Editing a minibinder against a Roadblock/LAMTOR2 domain protein

The target is a Roadblock/LAMTOR2 domain-containing protein from a Candidatus Lokiarchaeota archaeon: MNEKNLSDPSNIDRLSQIIQSLKEKANLSGIILSYRDGRTIVKEIEGVHQIDQFIPLIASALRSAEDLGITVNGSTLHKIIAQLENFSIMILKCSSKDVFLTLIINEASNLKPILENYEELSKKIAKHIEI

The starting binder has 71 residues: MIILFYFSNVTEVNLEFVKKIARKYRPLLGLSPDAPVEVALRDGTLYILFDEDGSEESLKEIAEELFERYN

A model of the two together, with the target as the first chain:
Amino acid sequence: MNEKNLSDPSNIDRLSQIIQSLKEKANLSGIILSYRDGRTIVKEIEGVHQIDQFIPLIASALRSAEDLGITVNGSTLHKIIAQLENFSIMILKCSSKDVFLTLIINEASNLKPILENYEELSKKIAKHIEI
Amino acid sequence: MIILFYFSNVTEVNLEFVKKIARKYRPLLGLSPDAPVEVALRDGTLYILFDEDGSEESLKEIAEELFERYN
Repeated sequence: MNEKNLSDPSNIDRLSQIIQSLKEKANLSGIILSYRDGRTIVKEIEGVHQIDQFIPLIASALRSAEDLGITVNGSTLHKIIAQLENFSIMILKCSSKDVFLTLIINEASNLKPILENYEELSKKIAKHIEI
Repeated sequence: MIILFYFSNVTEVNLEFVKKIARKYRPLLGLSPDAPVEVALRDGTLYILFDEDGSEESLKEIAEELFERYN
């Protein structure tokens, strides 16, 4: 049991504040920060019906996209978009760490606050992720 | 259901090869194995579109719309 705790409570609190602010600014139905395998780091989700049914899709999509990126000579996955009947999902890679930001989007959402300066946002998030 | 993958920093790729390989991933995304996949390269961005029932022509129109909307 010599593994250092990679989830410092102070970092978790700050990450939660970051994603809550993003959810409010972009008027999202939800936002999830996760590892590549789908394990949640932090999340803020409001009443999205049956979101648990779509969590496996997120992991499958990430795996498929990373495999395809290897096939396309080391292409860098930038984002994944899933458009469903009642909402959309956008998955963004945080460039310096192996973590992913999932946005649950409704028709009232405005992604500009997130996408406009995403590199800077990605660095802010990565600052609180322990290796 | 429509799923779109965006890859950056793509300089050169065989689009027909990518279509063939990407089609293998349709079942992993919960989609029928029997429909095509649309692939396009624009300004260093490769996008791969999966649609539940799309024809090749409809997929091109959908890909262009989504590219403008989310890119």

The site has two parts. A target strand, Thr76 to Gln83, pairs with the binder's first strand through backbone hydrogen bonds. Beside it, a target helix and the following loop offer a largely nonpolar surface, including Ala61, Ala65, Leu68 and Val72. All structures and outcomes here come from computation, not experiment. Each candidate is compared with the parent, the best design so far, and its edits carry forward only if it comes out ahead.

Binder Ser8 hydrogen-bonds to the backbone of target Thr76. What does S8D do?

Prediction: The edit is neutral. Asp8 keeps the strand pairing and adds a hydrogen bond to target His78, but the new contact brings no evident advantage.

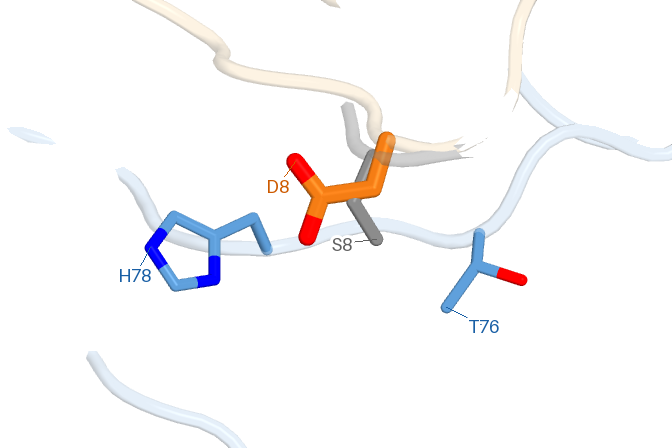
S8D near target Thr76 and His78, with the old side chain gray, the new one orange and target residues blue. Only one of the repeated predictions is pictured each time, with dashes for its possible hydrogen bonds; the text counts only contacts that most of the models share.

Binder Tyr6 pairs with the backbone of target His78 and Lys79 and lies against Lys79 and Ile81. How does Y6L fare?

Prediction: It comes out ahead and becomes the parent. Leu6 retains the pairing and the Lys79 contact, while binder Leu4 now meets Ile81 and binder Leu28 reaches target Arg63 and Ser64. A smaller side chain may let the binder settle better.

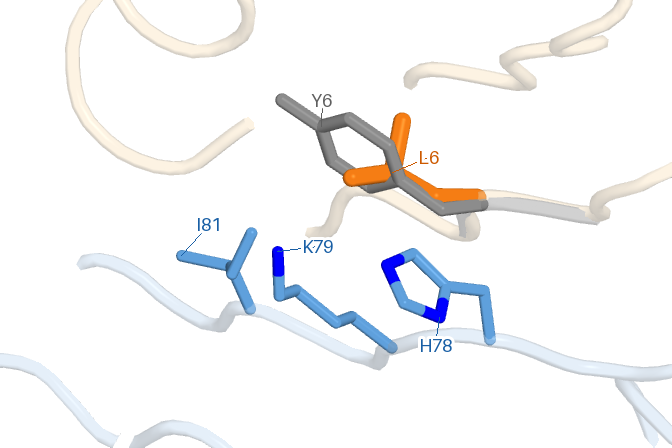
Y6L beside target His78, Lys79 and Ile81.

Tyr70, on the binder's second helix, rests on target Ile81, Met90 and Leu111, and its backbone bonds to Lys79. What follows from Y70R?

Prediction: The edit is harmful. Arg70 holds no lasting contact with the target, probably because a charged, flexible side chain suits this nonpolar patch poorly.

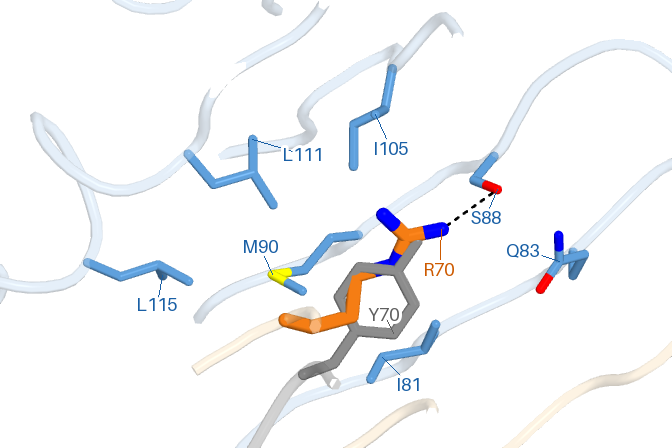
Y70R with target residues including Ile81, Met90 and Leu111.

Binder Met1 touches target Leu57 and Leu84, binder Leu4 touches Ile81, and binder Leu46 touches Val72. What about M1Q+L4K+L46G?

Prediction: This candidate falls far behind. Gln1 keeps only Leu84, Lys4 still meets Ile81, and Gly46 loses Val72. Stripping away nonpolar surface is a plausible cause, though no single edit can be blamed.

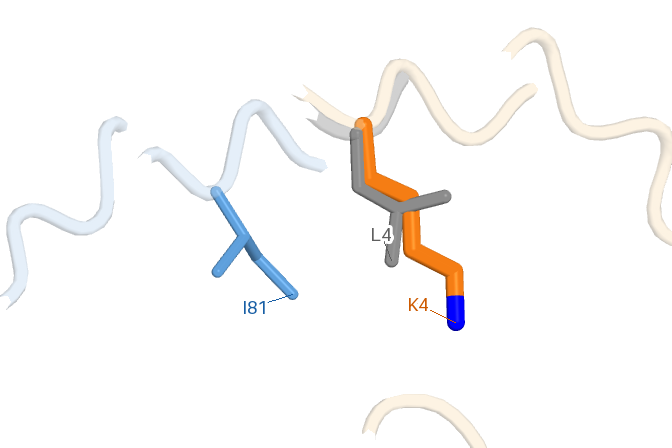
L4K next to target Ile81.

Binder Ser8 pairs with target Thr76, while binder Tyr25 lies on Ser64, Asp67 and Leu68 and hydrogen-bonds to Asp67. Where does S8P+Y25W land?

Prediction: It comes out behind. Pro8, lacking a backbone NH, loses the Thr76 pairing, although it bonds to target Ser75. Trp25 gains target Ala65 but gives up Asp67. Either loss could matter.

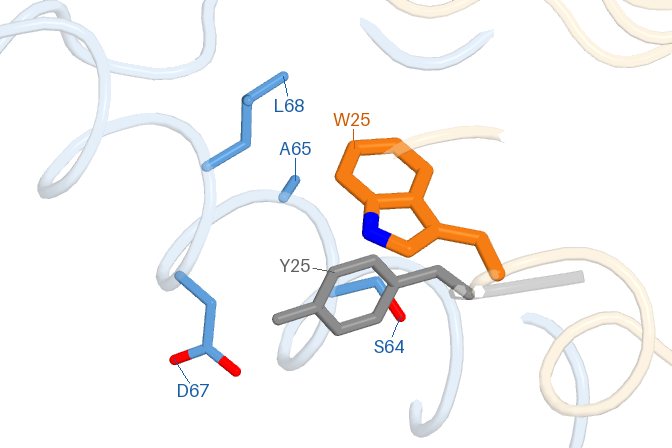
Y25W against target Ser64, Ala65, Asp67 and Leu68.

Suppose binder Tyr25, with its bond to target Asp67, changes alone. What does Y25K do?

Prediction: The swap is harmless, with no gain. Lys25 leaves target Leu68 and forms a salt bridge with Asp67, which may compensate for the missing ring.

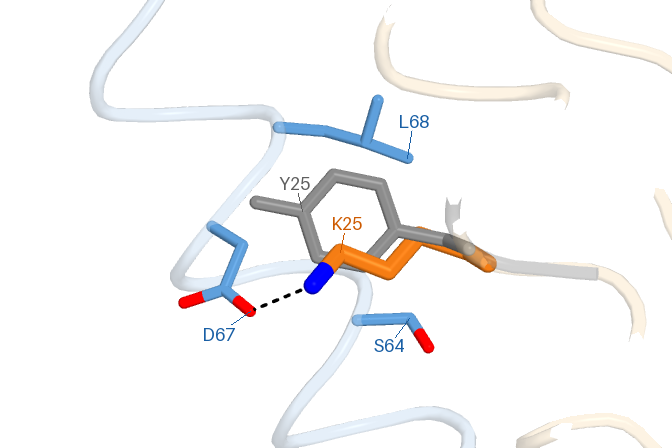
Y25K with target Ser64, Asp67 and Leu68.

Binder Phe7 sits between the target's helix and strand, touching Ala65, Gly69 and Leu77 among others. Binder Ser8 pairs with Thr76, and binder Asn71 grazes Lys79. How does F7W+S8Q+N71V compare?

Prediction: It draws level with the parent. Trp7 extends to target Val72, Gln8 hydrogen-bonds to target His78, and Val71 stays peripheral. Binder Phe5 and Val18 lose contacts, perhaps offsetting the additions.

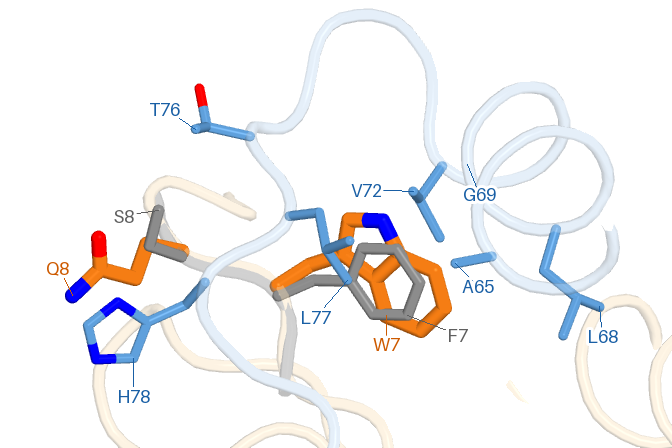
F7W+S8Q amid target residues including Ala65, Val72, Leu77 and His78.

Binder Leu4 lies on target Ile81, and binder Leu28 on Ser60, Arg63 and Ser64. What comes of L4Y+L28E?

Prediction: The pair is deleterious. Tyr4 keeps Ile81, while Glu28 makes a salt bridge with Arg63 and a hydrogen bond to Ser64 but loses Ser60. These bonds may not repay the lost packing, or the tyrosine hydroxyl may be unwelcome.

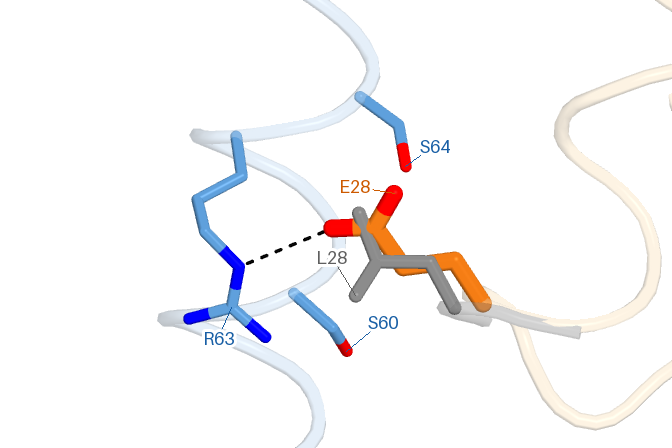
L28E facing target Ser60, Arg63 and Ser64.

Leu46, on the binder's third strand, touches target Val72. What is the effect of L46T?

Prediction: Little changes. Thr46 still reaches Val72, suggesting that a smaller side chain can do this job.

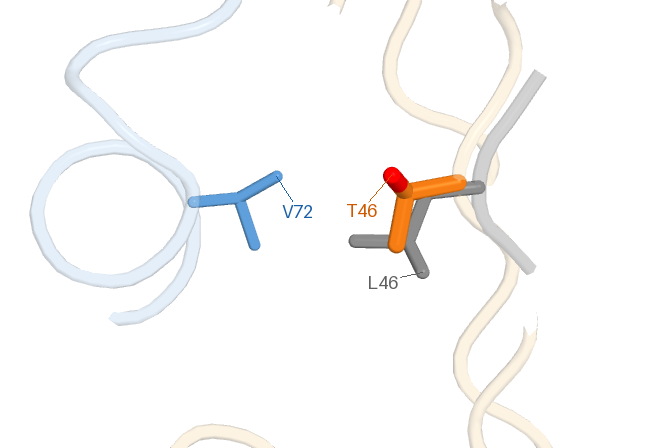
L46T beside target Val72.

Binder Leu4 both pairs with and leans on target Ile81, whereas binder Gly54 is in a loop off the interface. How does L4F+G54S do?

Prediction: It is beneficial, and both edits carry forward. Phe4 keeps both Ile81 interactions and Ser54 stays off the target. Binder Asn9 gains a hydrogen bond to target Thr76, and binder Leu6 now leans on His78. A nonpolar ring may cover Ile81 better, but neither edit is tested alone.

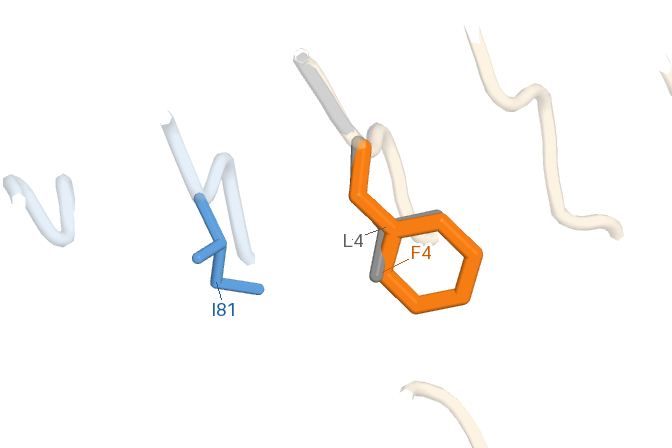
L4F against target Ile81.

Binder Ser8 bonds to target Thr76, while binder Phe50 and Lys60 have no persistent target contact. What happens with S8K+F50W+K60R?

Prediction: The combination is helpful and becomes the parent. Lys8 keeps the strand pairing and lies along target His78, Trp50 reaches target Leu68, and Arg60 remains off the interface. Either added contact could contribute, although reaching His78 did not help with Asp8.

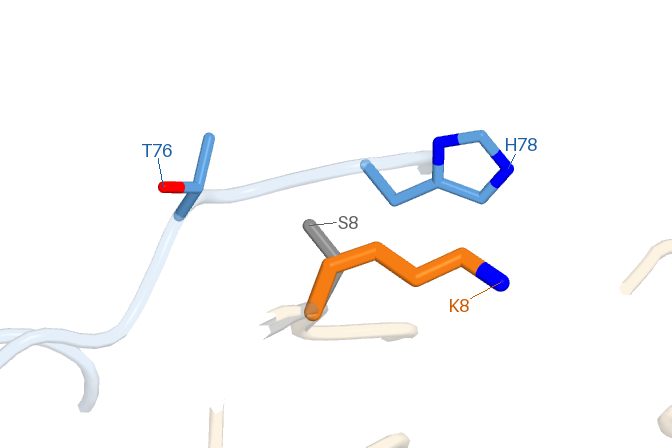
S8K near target Thr76 and His78.

Binder Leu6 touches target His78 and Lys79, binder Lys8 touches His78, and binder Leu46 touches Val72. What should we expect of L6F+K8I+L46W?

Prediction: It is strongly deleterious. Phe6 gains target Ile81 and Trp46 bonds to target Ser75, but neither Phe6 nor Ile8 rests against His78. Binder Asn9 and Tyr25 also lose their hydrogen bonds, so the added bulk may shift the binder.

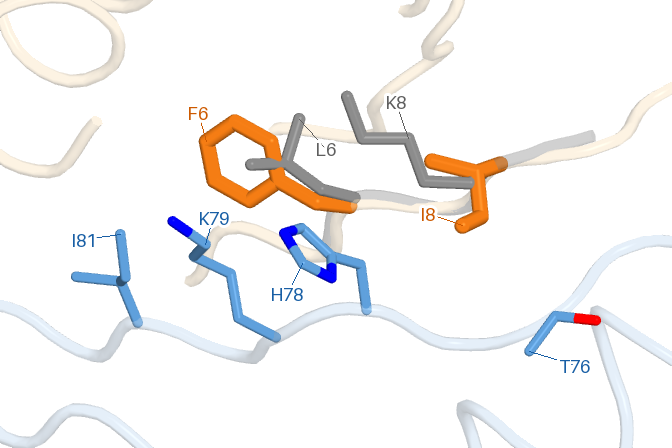
L6F+K8I along target Thr76, His78, Lys79 and Ile81.

Binder Ile2 pairs with and touches target Gln83. Does I2L matter?

Prediction: It is neutral. Leu2 makes the same contacts, so the side chain's branching seems unimportant here.

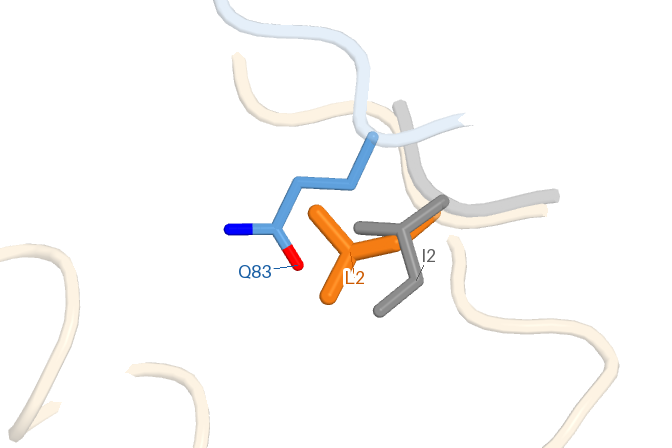
I2L next to target Gln83.

Binder Leu6 lies on target His78 and Lys79, binder Val10 on Val72 and Ser75, and binder Leu28 on Ser60 and Arg63. How does L6A+V10Y+L28V fare?

Prediction: It trails the parent by a wide margin. Ala6 and Val28 keep their backbone bonds but lose their packing, while Tyr10 hydrogen-bonds to Val72 and Ser75. The shortened side chains are plausible culprits, though the effects cannot be separated.

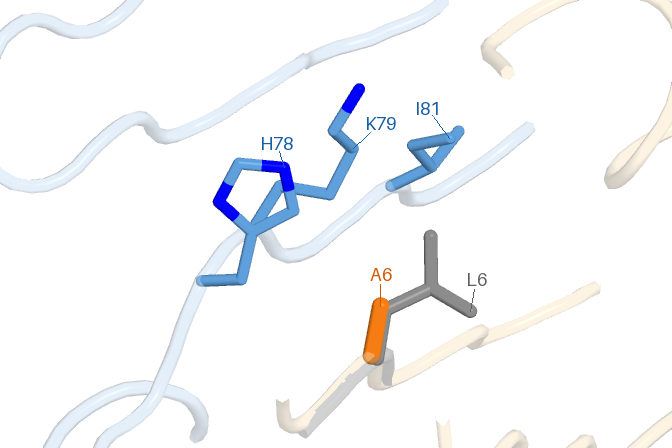
L6A with target His78, Lys79 and Ile81.

Binder Leu6 still rests on target His78 and Lys79. What does L6Y, restoring the starting residue, do in this parent?

Prediction: The edit is very harmful. Tyr6 keeps those contacts and adds target Ile81, yet binder Asn9 loses Thr76 and binder Leu28 no longer nestles against Ser60 and Arg63. The ring seems to gain local contact at the expense of the wider fit.

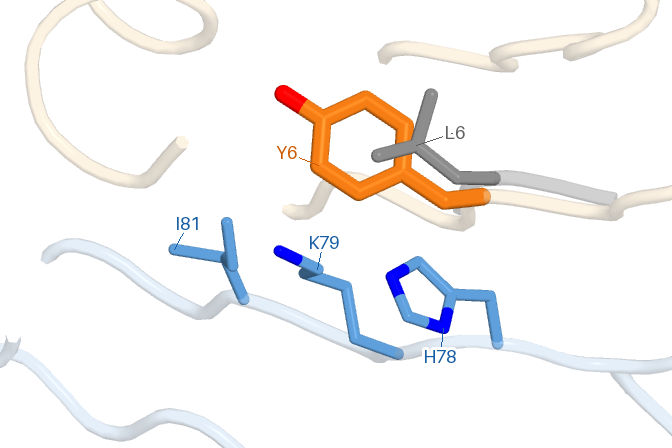
L6Y beside target His78, Lys79 and Ile81.

Binder Ile2 meets target Gln83, binder Val13 meets Val72, and binder Leu29 meets Ala61 and Ser64. What about I2M+V13I+L29I?

Prediction: This candidate comes out far behind. Met2 and Ile13 keep their partners, but Ile29 only brushes the target helix. Isoleucine branches closer to the backbone than leucine and may fit poorly here, though the other edits could share the blame.

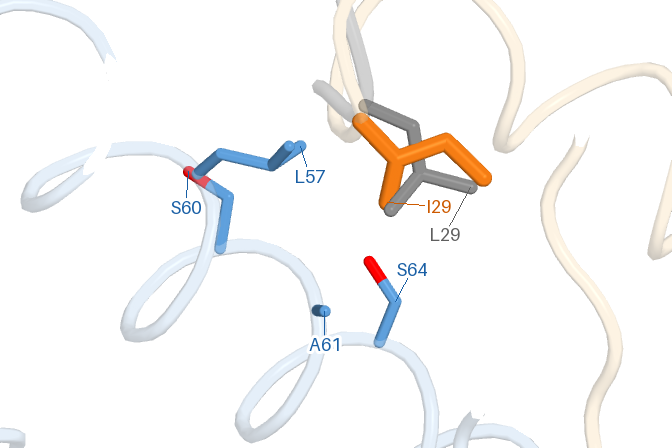
L29I facing target Leu57, Ser60, Ala61 and Ser64.

Binder Leu6 contacts target His78 and Lys79, and binder Tyr70 covers Ile81 and Met90. Where does L6Y+Y70F land?

Prediction: It is strongly deleterious. Tyr6 again adds Ile81 as binder Asn9 loses its bond, while Phe70 keeps its contacts and adds target Leu111. L6Y alone gives a large drop, so this says little about Phe70.

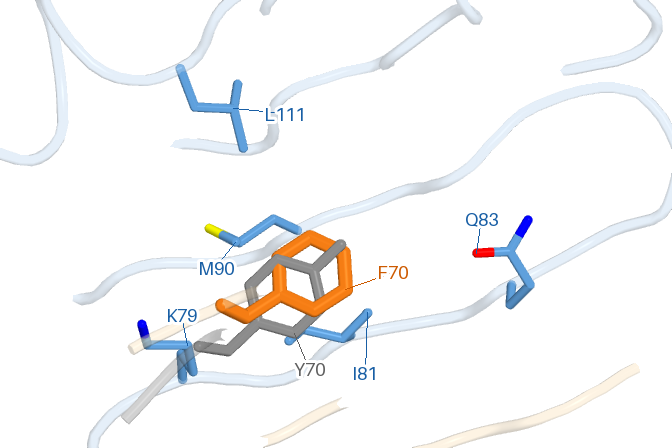
Y70F among target Lys79, Ile81, Gln83, Met90 and Leu111.

The best design carries L4F+Y6L+S8K+F50W+G54S+K60R and comes out far ahead of the start in the prediction, with a confidently modelled interface: MIIFFLFKNVTEVNLEFVKKIARKYRPLLGLSPDAPVEVALRDGTLYILWDEDSSEESLREIAEELFERYN

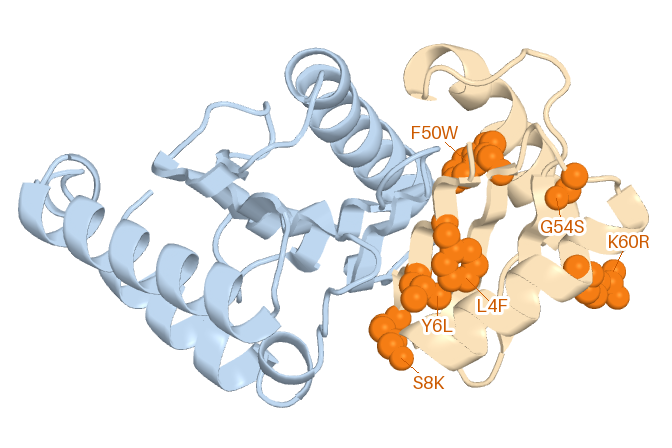
The final complex, with the target pale blue, the binder pale orange and side chains that differ from the start as orange spheres.

What, then, does this target want? The predictions favor a binder strand paired along target Thr76 to Gln83. The clearest preference is for leucine at binder position 6: tyrosine does worse, and candidates containing phenylalanine or alanine there fall far behind. Binder Phe4 over target Ile81, Lys8 along target His78 and Trp50 on target Leu68 all belong to favored combinations, without individual proof.

Against the target helix, the favored design keeps binder Phe5 and Phe7, leucines at 28 and 29, and a partner for target Asp67 at position 25, where tyrosine or lysine serves. Binder position 70 appears to need a ring or similar nonpolar surface for target Ile81 and Met90, while position 46 accepts leucine or threonine.

The predictions argue against arginine at binder position 70 and, less certainly because the edits come in groups, against proline at 8, glycine or tryptophan at 46, and replacing Leu28 or Leu29. They favor preserving the fit across both strand and helix over adding a contact at any one spot.